Side-chain swaps in a minibinder against a DUF4265 domain-containing protein

The target is a DUF4265 domain-containing protein from Gammaproteobacteria.

Target sequence: MNQSGDEMTRHQRIVFRLERDEDGYPPSDYERLWAKPLPGGNYLIDNIPFFVMGISAGDEVSVRNEDGELIFDRLIKRSGASTFRLIPVDPSDSEKFRADFEALGCSVECHRRLGLIAASVPEFAPIQPFLDYLVEGQEKGVFDVEEGALRHELAV

Starting binder sequence: MIRLLEEFDAVILVRRDGRIRDVLIEVLHLYDPDAPEEERYFLRFEFEGREVTYVLGPDGITDSEDSLKFDVANAIAGRFGIPAVVAR

The two are predicted to dock like this:
Amino acid sequence: MNQSGDEMTRHQRIVFRLERDEDGYPPSDYERLWAKPLPGGNYLIDNIPFFVMGISAGDEVSVRNEDGELIFDRLIKRSGASTFRLIPVDPSDSEKFRADFEALGCSVECHRRLGLIAASVPEFAPIQPFLDYLVEGQEKGVFDVEEGALRHELAV
Amino acid sequence: MIRLLEEFDAVILVRRDGRIRDVLIEVLHLYDPDAPEEERYFLRFEFEGREVTYVLGPDGITDSEDSLKFDVANAIAGRFGIPAVVAR
Repeated sequence: MNQSGDEMTRHQRIVFRLERDEDGYPPSDYERLWAKPLPGGNYLIDNIPFFVMGISAGDEVSVRNEDGELIFDRLIKRSGASTFRLIPVDPSDSEKFRADFEALGCSVECHRRLGLIAASVPEFAPIQPFLDYLVEGQEKGVFDVEEGALRHELAV
Repeated sequence: MIRLLEEFDAVILVRRDGRIRDVLIEVLHLYDPDAPEEERYFLRFEFEGREVTYVLGPDGITDSEDSLKFDVANAIAGRFGIPAVVAR
């Protein structure tokens, strides 16, 4: 009973190399994401990226094994989830922003030591209310926003 | 001495005796500057009345508390020989 589809399958880390800008951001050359193995040797990404670009939770990826480390090789199949990251100007607002994103239907992960919020907008959650929230917050100057991956179709 | 970097809760699904249940784990993320380099960052928590220490390795500035919850699940799975995953 423990082939594919077992909800209790153990997660493994996949290492993604990051490109750092001239200011040294992100603060590491690597981000490690948790993933579940799929039949056939690929992996399903199962947490929300804080730094890597173009990857979302639910993506299927291939890897290279280097001395027991799984290194990202290629995006195989895109999930429909969109990924955004936020840097609250006031870190004490992070719980408010988390609650608001969850009310909008997002999954949220927080990185308290670095003051970041990562949000995943599931494929079937409407993205426009979330984008409106982001625009309002940027206009009010309460957080900065980064688009990690946009998978939703935007309305005209 | 040993420093507390952060404290967080993790909800872990475990399968034991044919049943799946949620377990709330209070986790300490700790740093011991006097330990060997590869053992300086670790998690400490209690599961089924036993103290568990799980070494994280020398990296991890990019590992969020949410990411560390998977380490908790893996530590439980490895130490107790039962399926364990982060609850969603």

All structures and binding outcomes described here are computed predictions, not measurements.

The first design makes the swaps S67Q and F70H in binder helix 1, where S67 hydrogen-bonds to target W34 and F70 rests against target H11 and W34. When these go into the binder, predicted affinity falls sharply. No reliable bound arrangement emerges, possibly because the W34 surface suits a small side chain and a nonpolar ring better than their replacements. The starting binder remains the parent sequence, the best so far and the basis for further swaps.

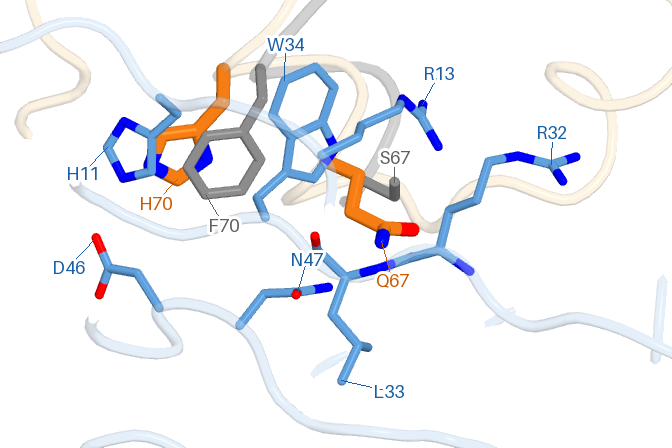
Binder swaps S67Q and F70H are overlaid on the parent pose near target H11 and W34, with old side chains gray, new ones orange and target residues blue. Each close-up shows one of several predicted models, with close polar atoms joined by dashes; the text goes by what most predictions agree on, which may be fewer bonds.

The next design combines D66L and R88G. Binder D66, in helix 1, lies against the like-charged target E109 and hydrogen-bonds to the target C110 backbone, while loop residue R88 forms a salt bridge with target D46. The variant is predicted to bind worse and is set aside. Its placement is uncertain, but losing these polar contacts may outweigh any relief of charge repulsion.

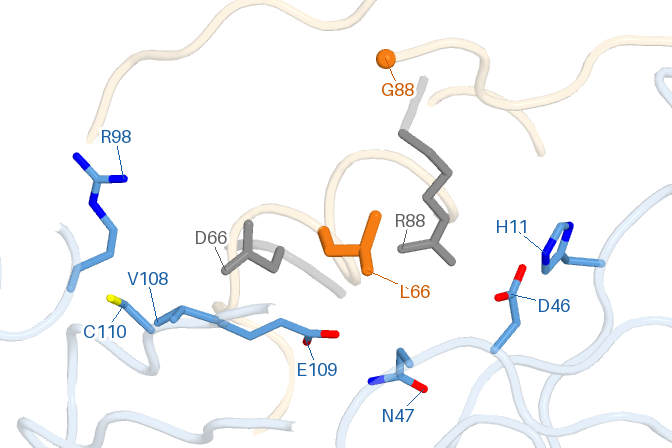
Binder swaps D66L and R88G are shown with target D46, E109 and C110.

T62N changes a binder loop residue whose backbone hydrogen-bonds to target H111, and F70L removes the ring lying on target H11 and W34. If both are applied, binding is expected to drop steeply, so neither is kept. The complex is poorly defined. A second large loss involving F70 suggests that its ring matters, although neither design isolates it.

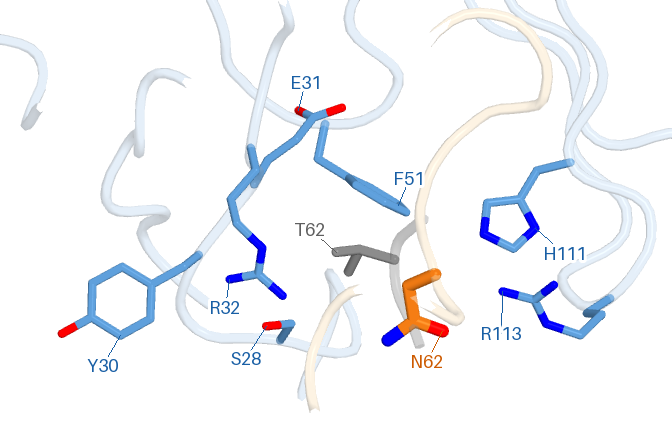
Binder swap T62N is overlaid on the parent pose near target Y30 and H111.

R15E reverses a charge in binder strand 1 beside target M8, and D71L replaces a helix residue that pairs with target R13 and contacts W34. Against the parent sequence, these swaps are predicted to leave a much poorer binder, and they are dropped. With no dependable model of the complex, the cost could lie at either site.

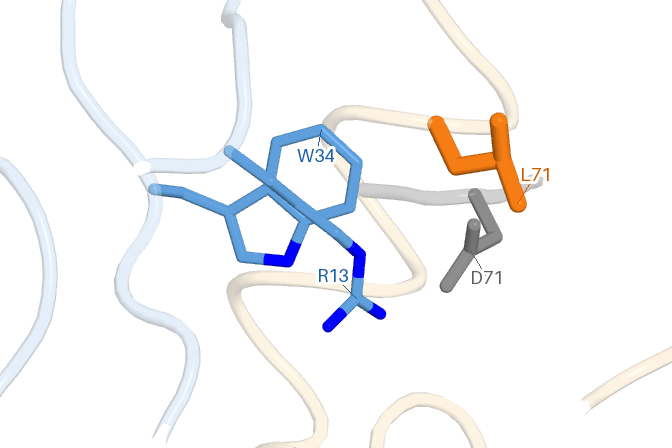
Binder swap D71L is overlaid on the parent pose beside target R13 and W34.

Another design pairs L13R with D71T. Binder L13, in strand 1, only grazes target M8, and D71 has its contacts with target R13 and W34. Here the swaps raise predicted binding, and both enter the parent sequence. Binder R13 now lies against M8, while T71 makes only slight contact with target R13 and W34. The longer arginine may supply useful packing, and the salt bridge at position 71 appears dispensable in this combination.

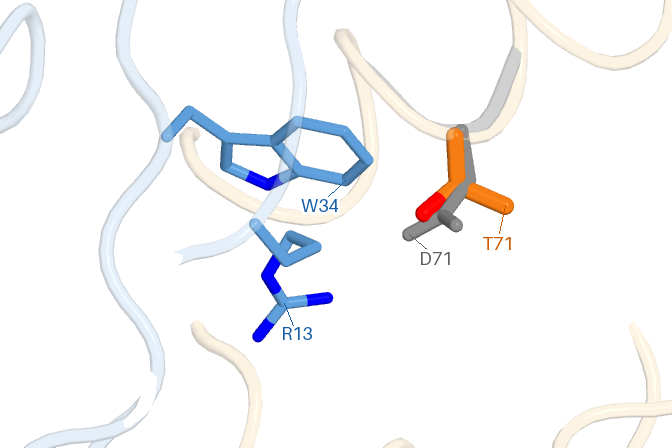
Binder swap D71T is shown with target R13 and W34.

E6D shortens a side chain in binder strand 1 that just reaches target R112 and R113, and R88Y replaces the salt-bridge partner of target D46. When these go into the binder, predicted affinity falls sharply, and the parent sequence stands. No clear binding mode is found. Both designs that remove R88 lose ground, which is consistent with a useful salt bridge, though the shorter acid may also contribute.

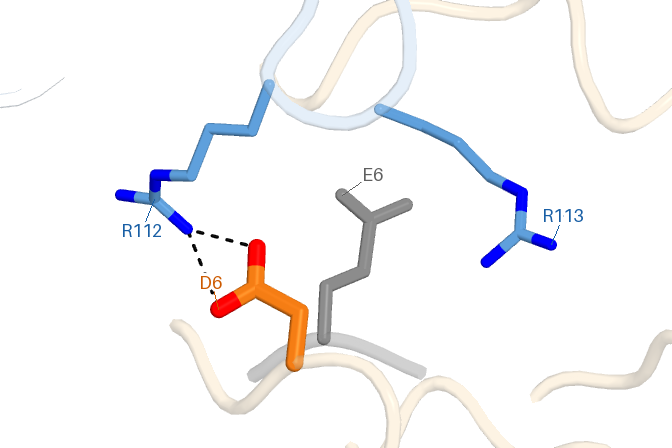
Binder swap E6D is shown with target R112 and R113.

H29W enlarges a ring in binder strand 2 that contacts target R113, and S64V alters a loop residue nestled against target F50 and H111. The variant is predicted to bind far worse and is discarded. It cannot be placed reliably on the target. Branched valine may crowd the serine site, or tryptophan may be too large beside R113.

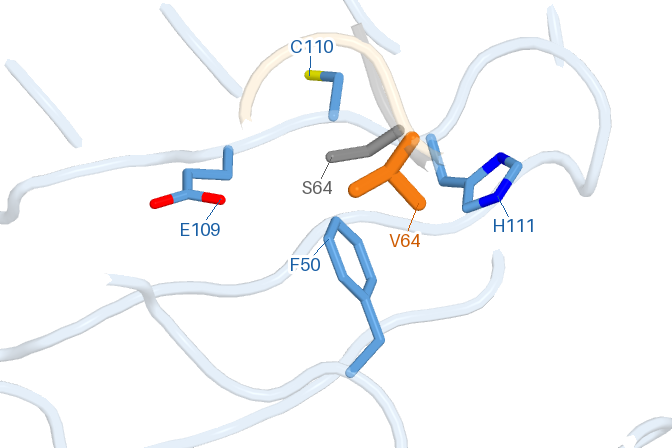
Binder swap S64V is overlaid on the parent pose near target F50 and H111.

N74H and G78Y both lie in binder helix 1. N74 contacts target R10 and hydrogen-bonds to the target H11 backbone, while G78 only brushes R10. If these swaps are applied, binding is expected to go down, so they are not retained. H74 rests on target W34 instead, Y78 finds no lasting contact, and binder H29 gains a hydrogen bond to target R113. The new contacts may not make up for those of the asparagine.

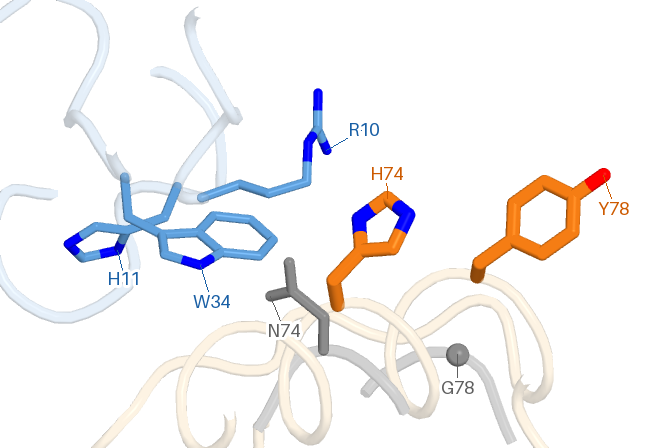
Binder swaps N74H and G78Y are shown with target R10, H11 and W34.

The next design combines T62L, at the binder's backbone hydrogen bond to target H111, with S67P, where both backbone and side chain bond to target W34. Against the parent sequence, the pair is predicted to leave a far poorer binder and is dropped. The bound structure is unresolved. Proline is a plausible cause, since it lacks both the serine hydroxyl and a backbone NH and can distort a helix.

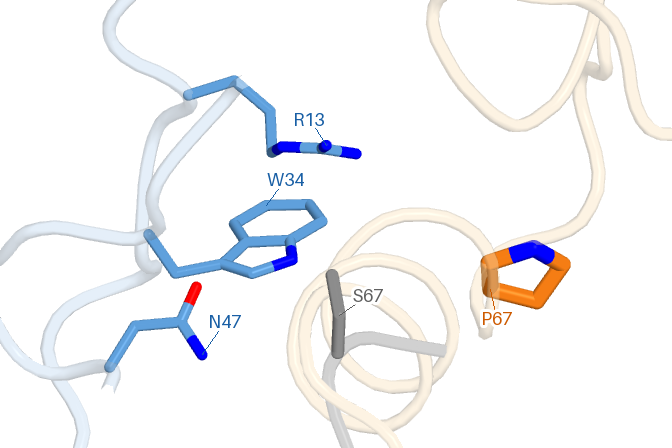
Binder swap S67P is overlaid on the parent pose near target R13 and W34.

R13E reverses the charge of the binder arginine lying on target M8, and I61M changes a loop residue whose backbone bonds to target R113. Here the swaps greatly lower predicted binding, and neither is kept. No trustworthy pose results. An acid at binder position 13 may be repelled by target E7, next to M8, but an effect of the methionine cannot be excluded.

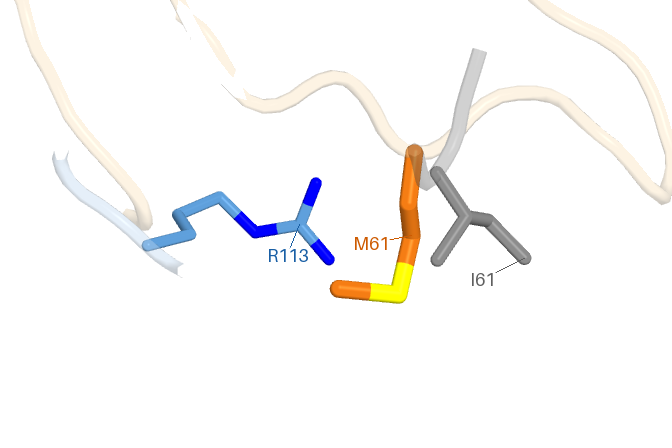
Binder swap I61M is overlaid on the parent pose beside target R113.

L5F enlarges a residue in binder strand 1 that touches target R113, and D63A removes a loop carboxylate paired with target R13. When these go into the binder, predicted affinity falls steeply, leaving the parent sequence in place. The contacts cannot be assigned with confidence. With T71 present, D63 is the only salt-bridge partner of target R13, so its loss may be costly.

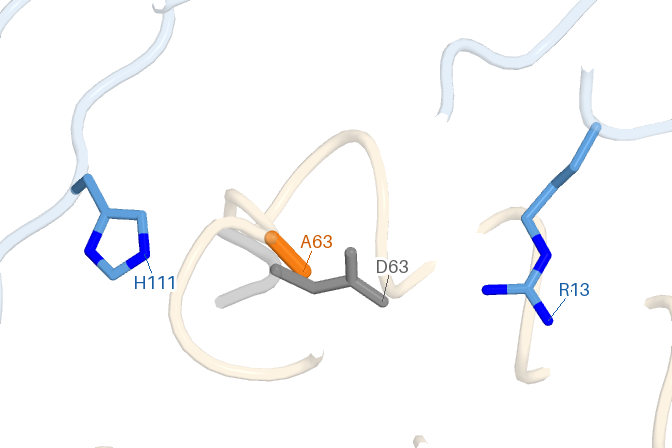
Binder swap D63A is shown with target R13 and H111.

D66I and F70H return to binder helix 1. In the parent sequence, D66 bridges to target R98 while lying against E109, and F70 covers target H11 and W34. The variant is predicted to bind much worse and is set aside. It has no settled position on the target. The result again points toward F70, though removing the partner of R98 may add to the loss.

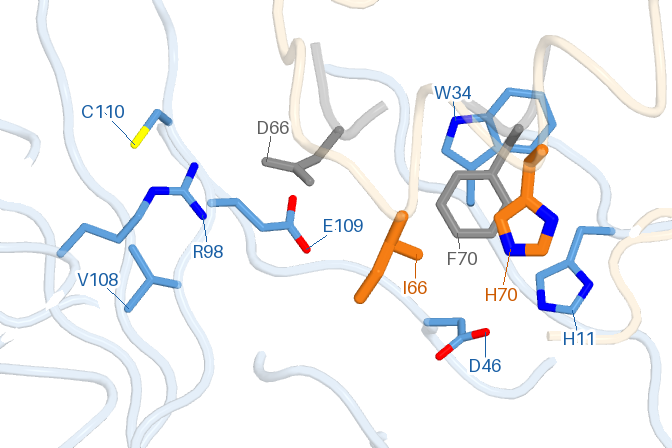
Binder swaps D66I and F70H are shown with target H11, W34, R98 and E109.

D59P and G60L alter neighboring binder loop residues: D59 forms a salt bridge with target R32, and G60 skims target R113. If both are applied, binding is expected to go down sharply, so the parent sequence is unchanged. No convincing complex forms in the model. Besides removing a charge, the swaps restrict the backbone and may reshape the loop.

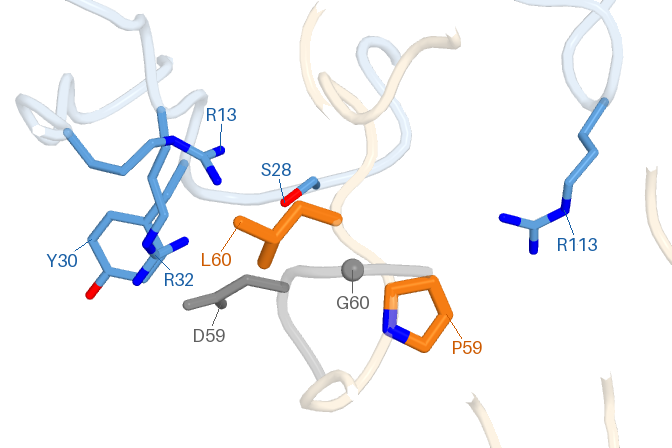
Binder swaps D59P and G60L are overlaid on the parent pose near target R32 and R113.

T71D restores the binder's original aspartate where threonine lightly touches target R13 and W34, and N74H replaces the asparagine that engages target R10 and H11. Against the parent sequence, this is predicted to give a poorer binder and is not adopted. D71 regains its salt bridge and packing, H74 keeps the R10 and H11 contacts while adding W34, and binder D63 gains a salt bridge to target R32. These contacts do not explain the decline.

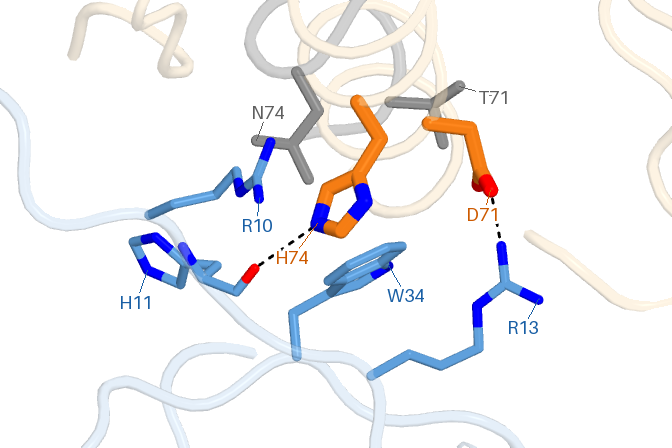
Binder swaps T71D and N74H are shown with target R10, H11, R13 and W34.

E6L removes the binder acid at the fringe of target R112 and R113, and V85I enlarges a strand 5 residue resting on target M8. Here the swaps lower predicted binding by a wide margin and are discarded. L6 lies against R112 and I85 still meets M8, while binder S64 gains a hydrogen bond to target E109 and binder N74 reaches target W34. Negative charge near the two arginines may matter more than the added contacts, although isoleucine could also fit less well.

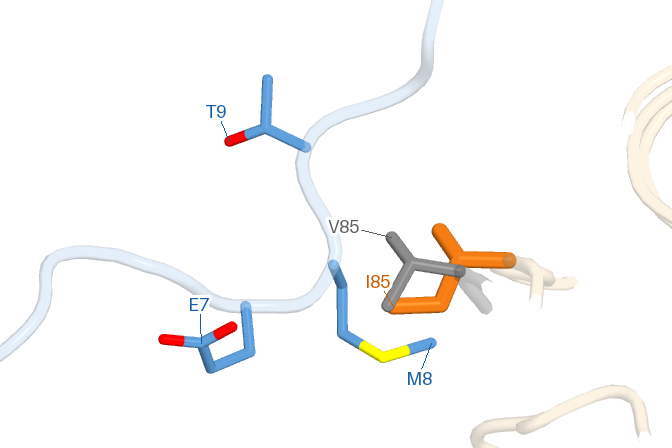
Binder swap V85I is shown with target E7, M8 and T9.

T53E adds an acid in binder strand 4, at a position without stable target contact, and D63S replaces the partner of target R13. When these go into the binder, predicted affinity falls sharply, and neither is carried forward. The binding geometry is uncertain. As with alanine, serine cannot form the salt bridge at position 63, which is a likely common cause.

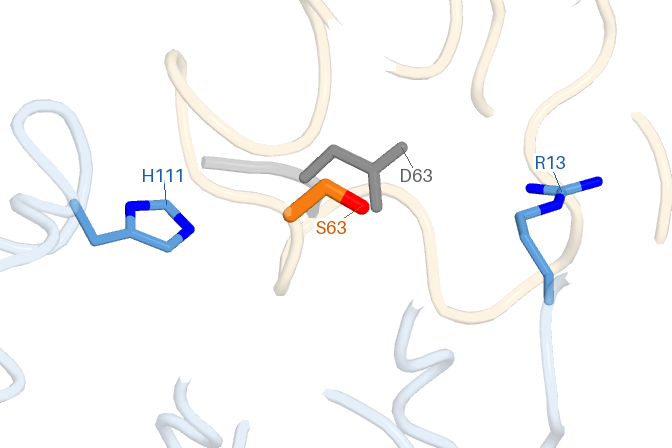
Binder swap D63S is shown with target R13 and H111.

T62L is next paired with G78D. Binder T62 bonds through its backbone to target H111, and G78 sits at the edge of target R10. The variant is predicted to bind better and becomes the parent sequence. L62 keeps the backbone bond and adds packing against target P27, while D78 forms a salt bridge with R10. Either may account for the gain, and the tolerance of leucine here suggests that proline drove the earlier loss with T62L and S67P.

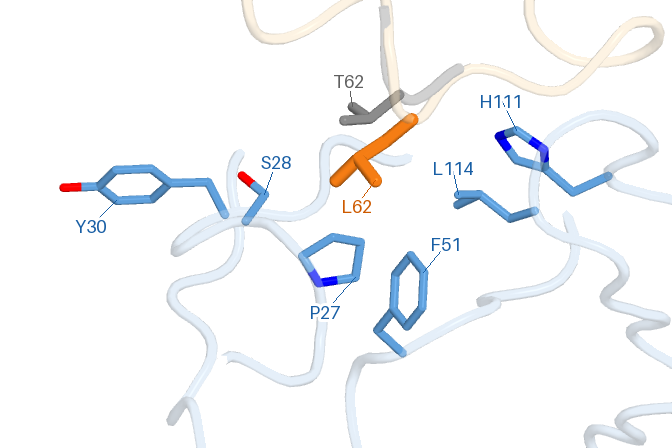
Binder swap T62L is shown with target P27, Y30 and H111.

E26R and H29F both lie in binder strand 2, where E26 has no persistent target contact and H29 now only grazes target R113. If these are applied, binding is expected to go up, and both are kept. F29 settles against R113, R26 makes no consistent contact, and binder D59 loses its packing against target R32 while retaining the salt bridge. A phenyl ring against arginine may give a favorable cation–π interaction, but its effect is not separated from that of E26R.

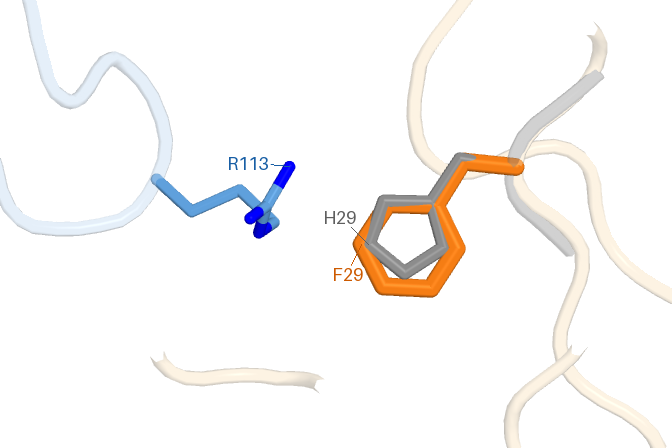
Binder swap H29F is shown with target R113.

The best design overall carries L13R, E26R, H29F, T62L, D71T and G78D. It is predicted to bind far better than the starting binder, and its interface is modelled with confidence.

Final binder sequence: MIRLLEEFDAVIRVRRDGRIRDVLIRVLFLYDPDAPEEERYFLRFEFEGREVTYVLGPDGILDSEDSLKFTVANAIADRFGIPAVVAR

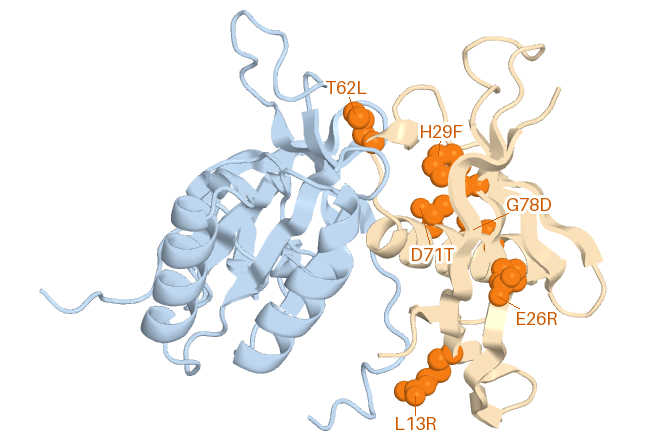
The final complex is shown with the target pale blue, the binder pale orange and the side chains that differ from the start as orange spheres.

The predictions favor a binder that meets this target's arginines with acidic side chains. Binder E6 pairs with target R113, D59 with R32, D63 with R13, E65 with R112, D66 with R98 and D78 with R10. Position 71 is an exception, since the best design has threonine there despite the salt bridge available to aspartate. The charges run the other way at binder R13, which pairs with target E7 and joins binder R15, P83 and V85 around target M8.

The favored packing residues are phenylalanine at binder position 70 against target H11 and W34, phenylalanine at 29 against target R113, and leucine at 62 against target P27. Compact polar residues suit the remaining core sites: binder S64 by target F50 and H111, S67 by W34, and N74 by R10 and H11. The backbone of binder residues 61 to 63 adds hydrogen bonds to target H111 and R113.

Because every design changes two residues, individual assignments remain inferences. Within that limit, the predictions argue against replacing binder F70 or D63, shortening or neutralizing E6, placing proline at 59 or 67, putting hydrophobic residues at 64 or 66, and using histidine at 74. They also favor retaining R88, although its salt bridge to target D46 is not seen in the final model.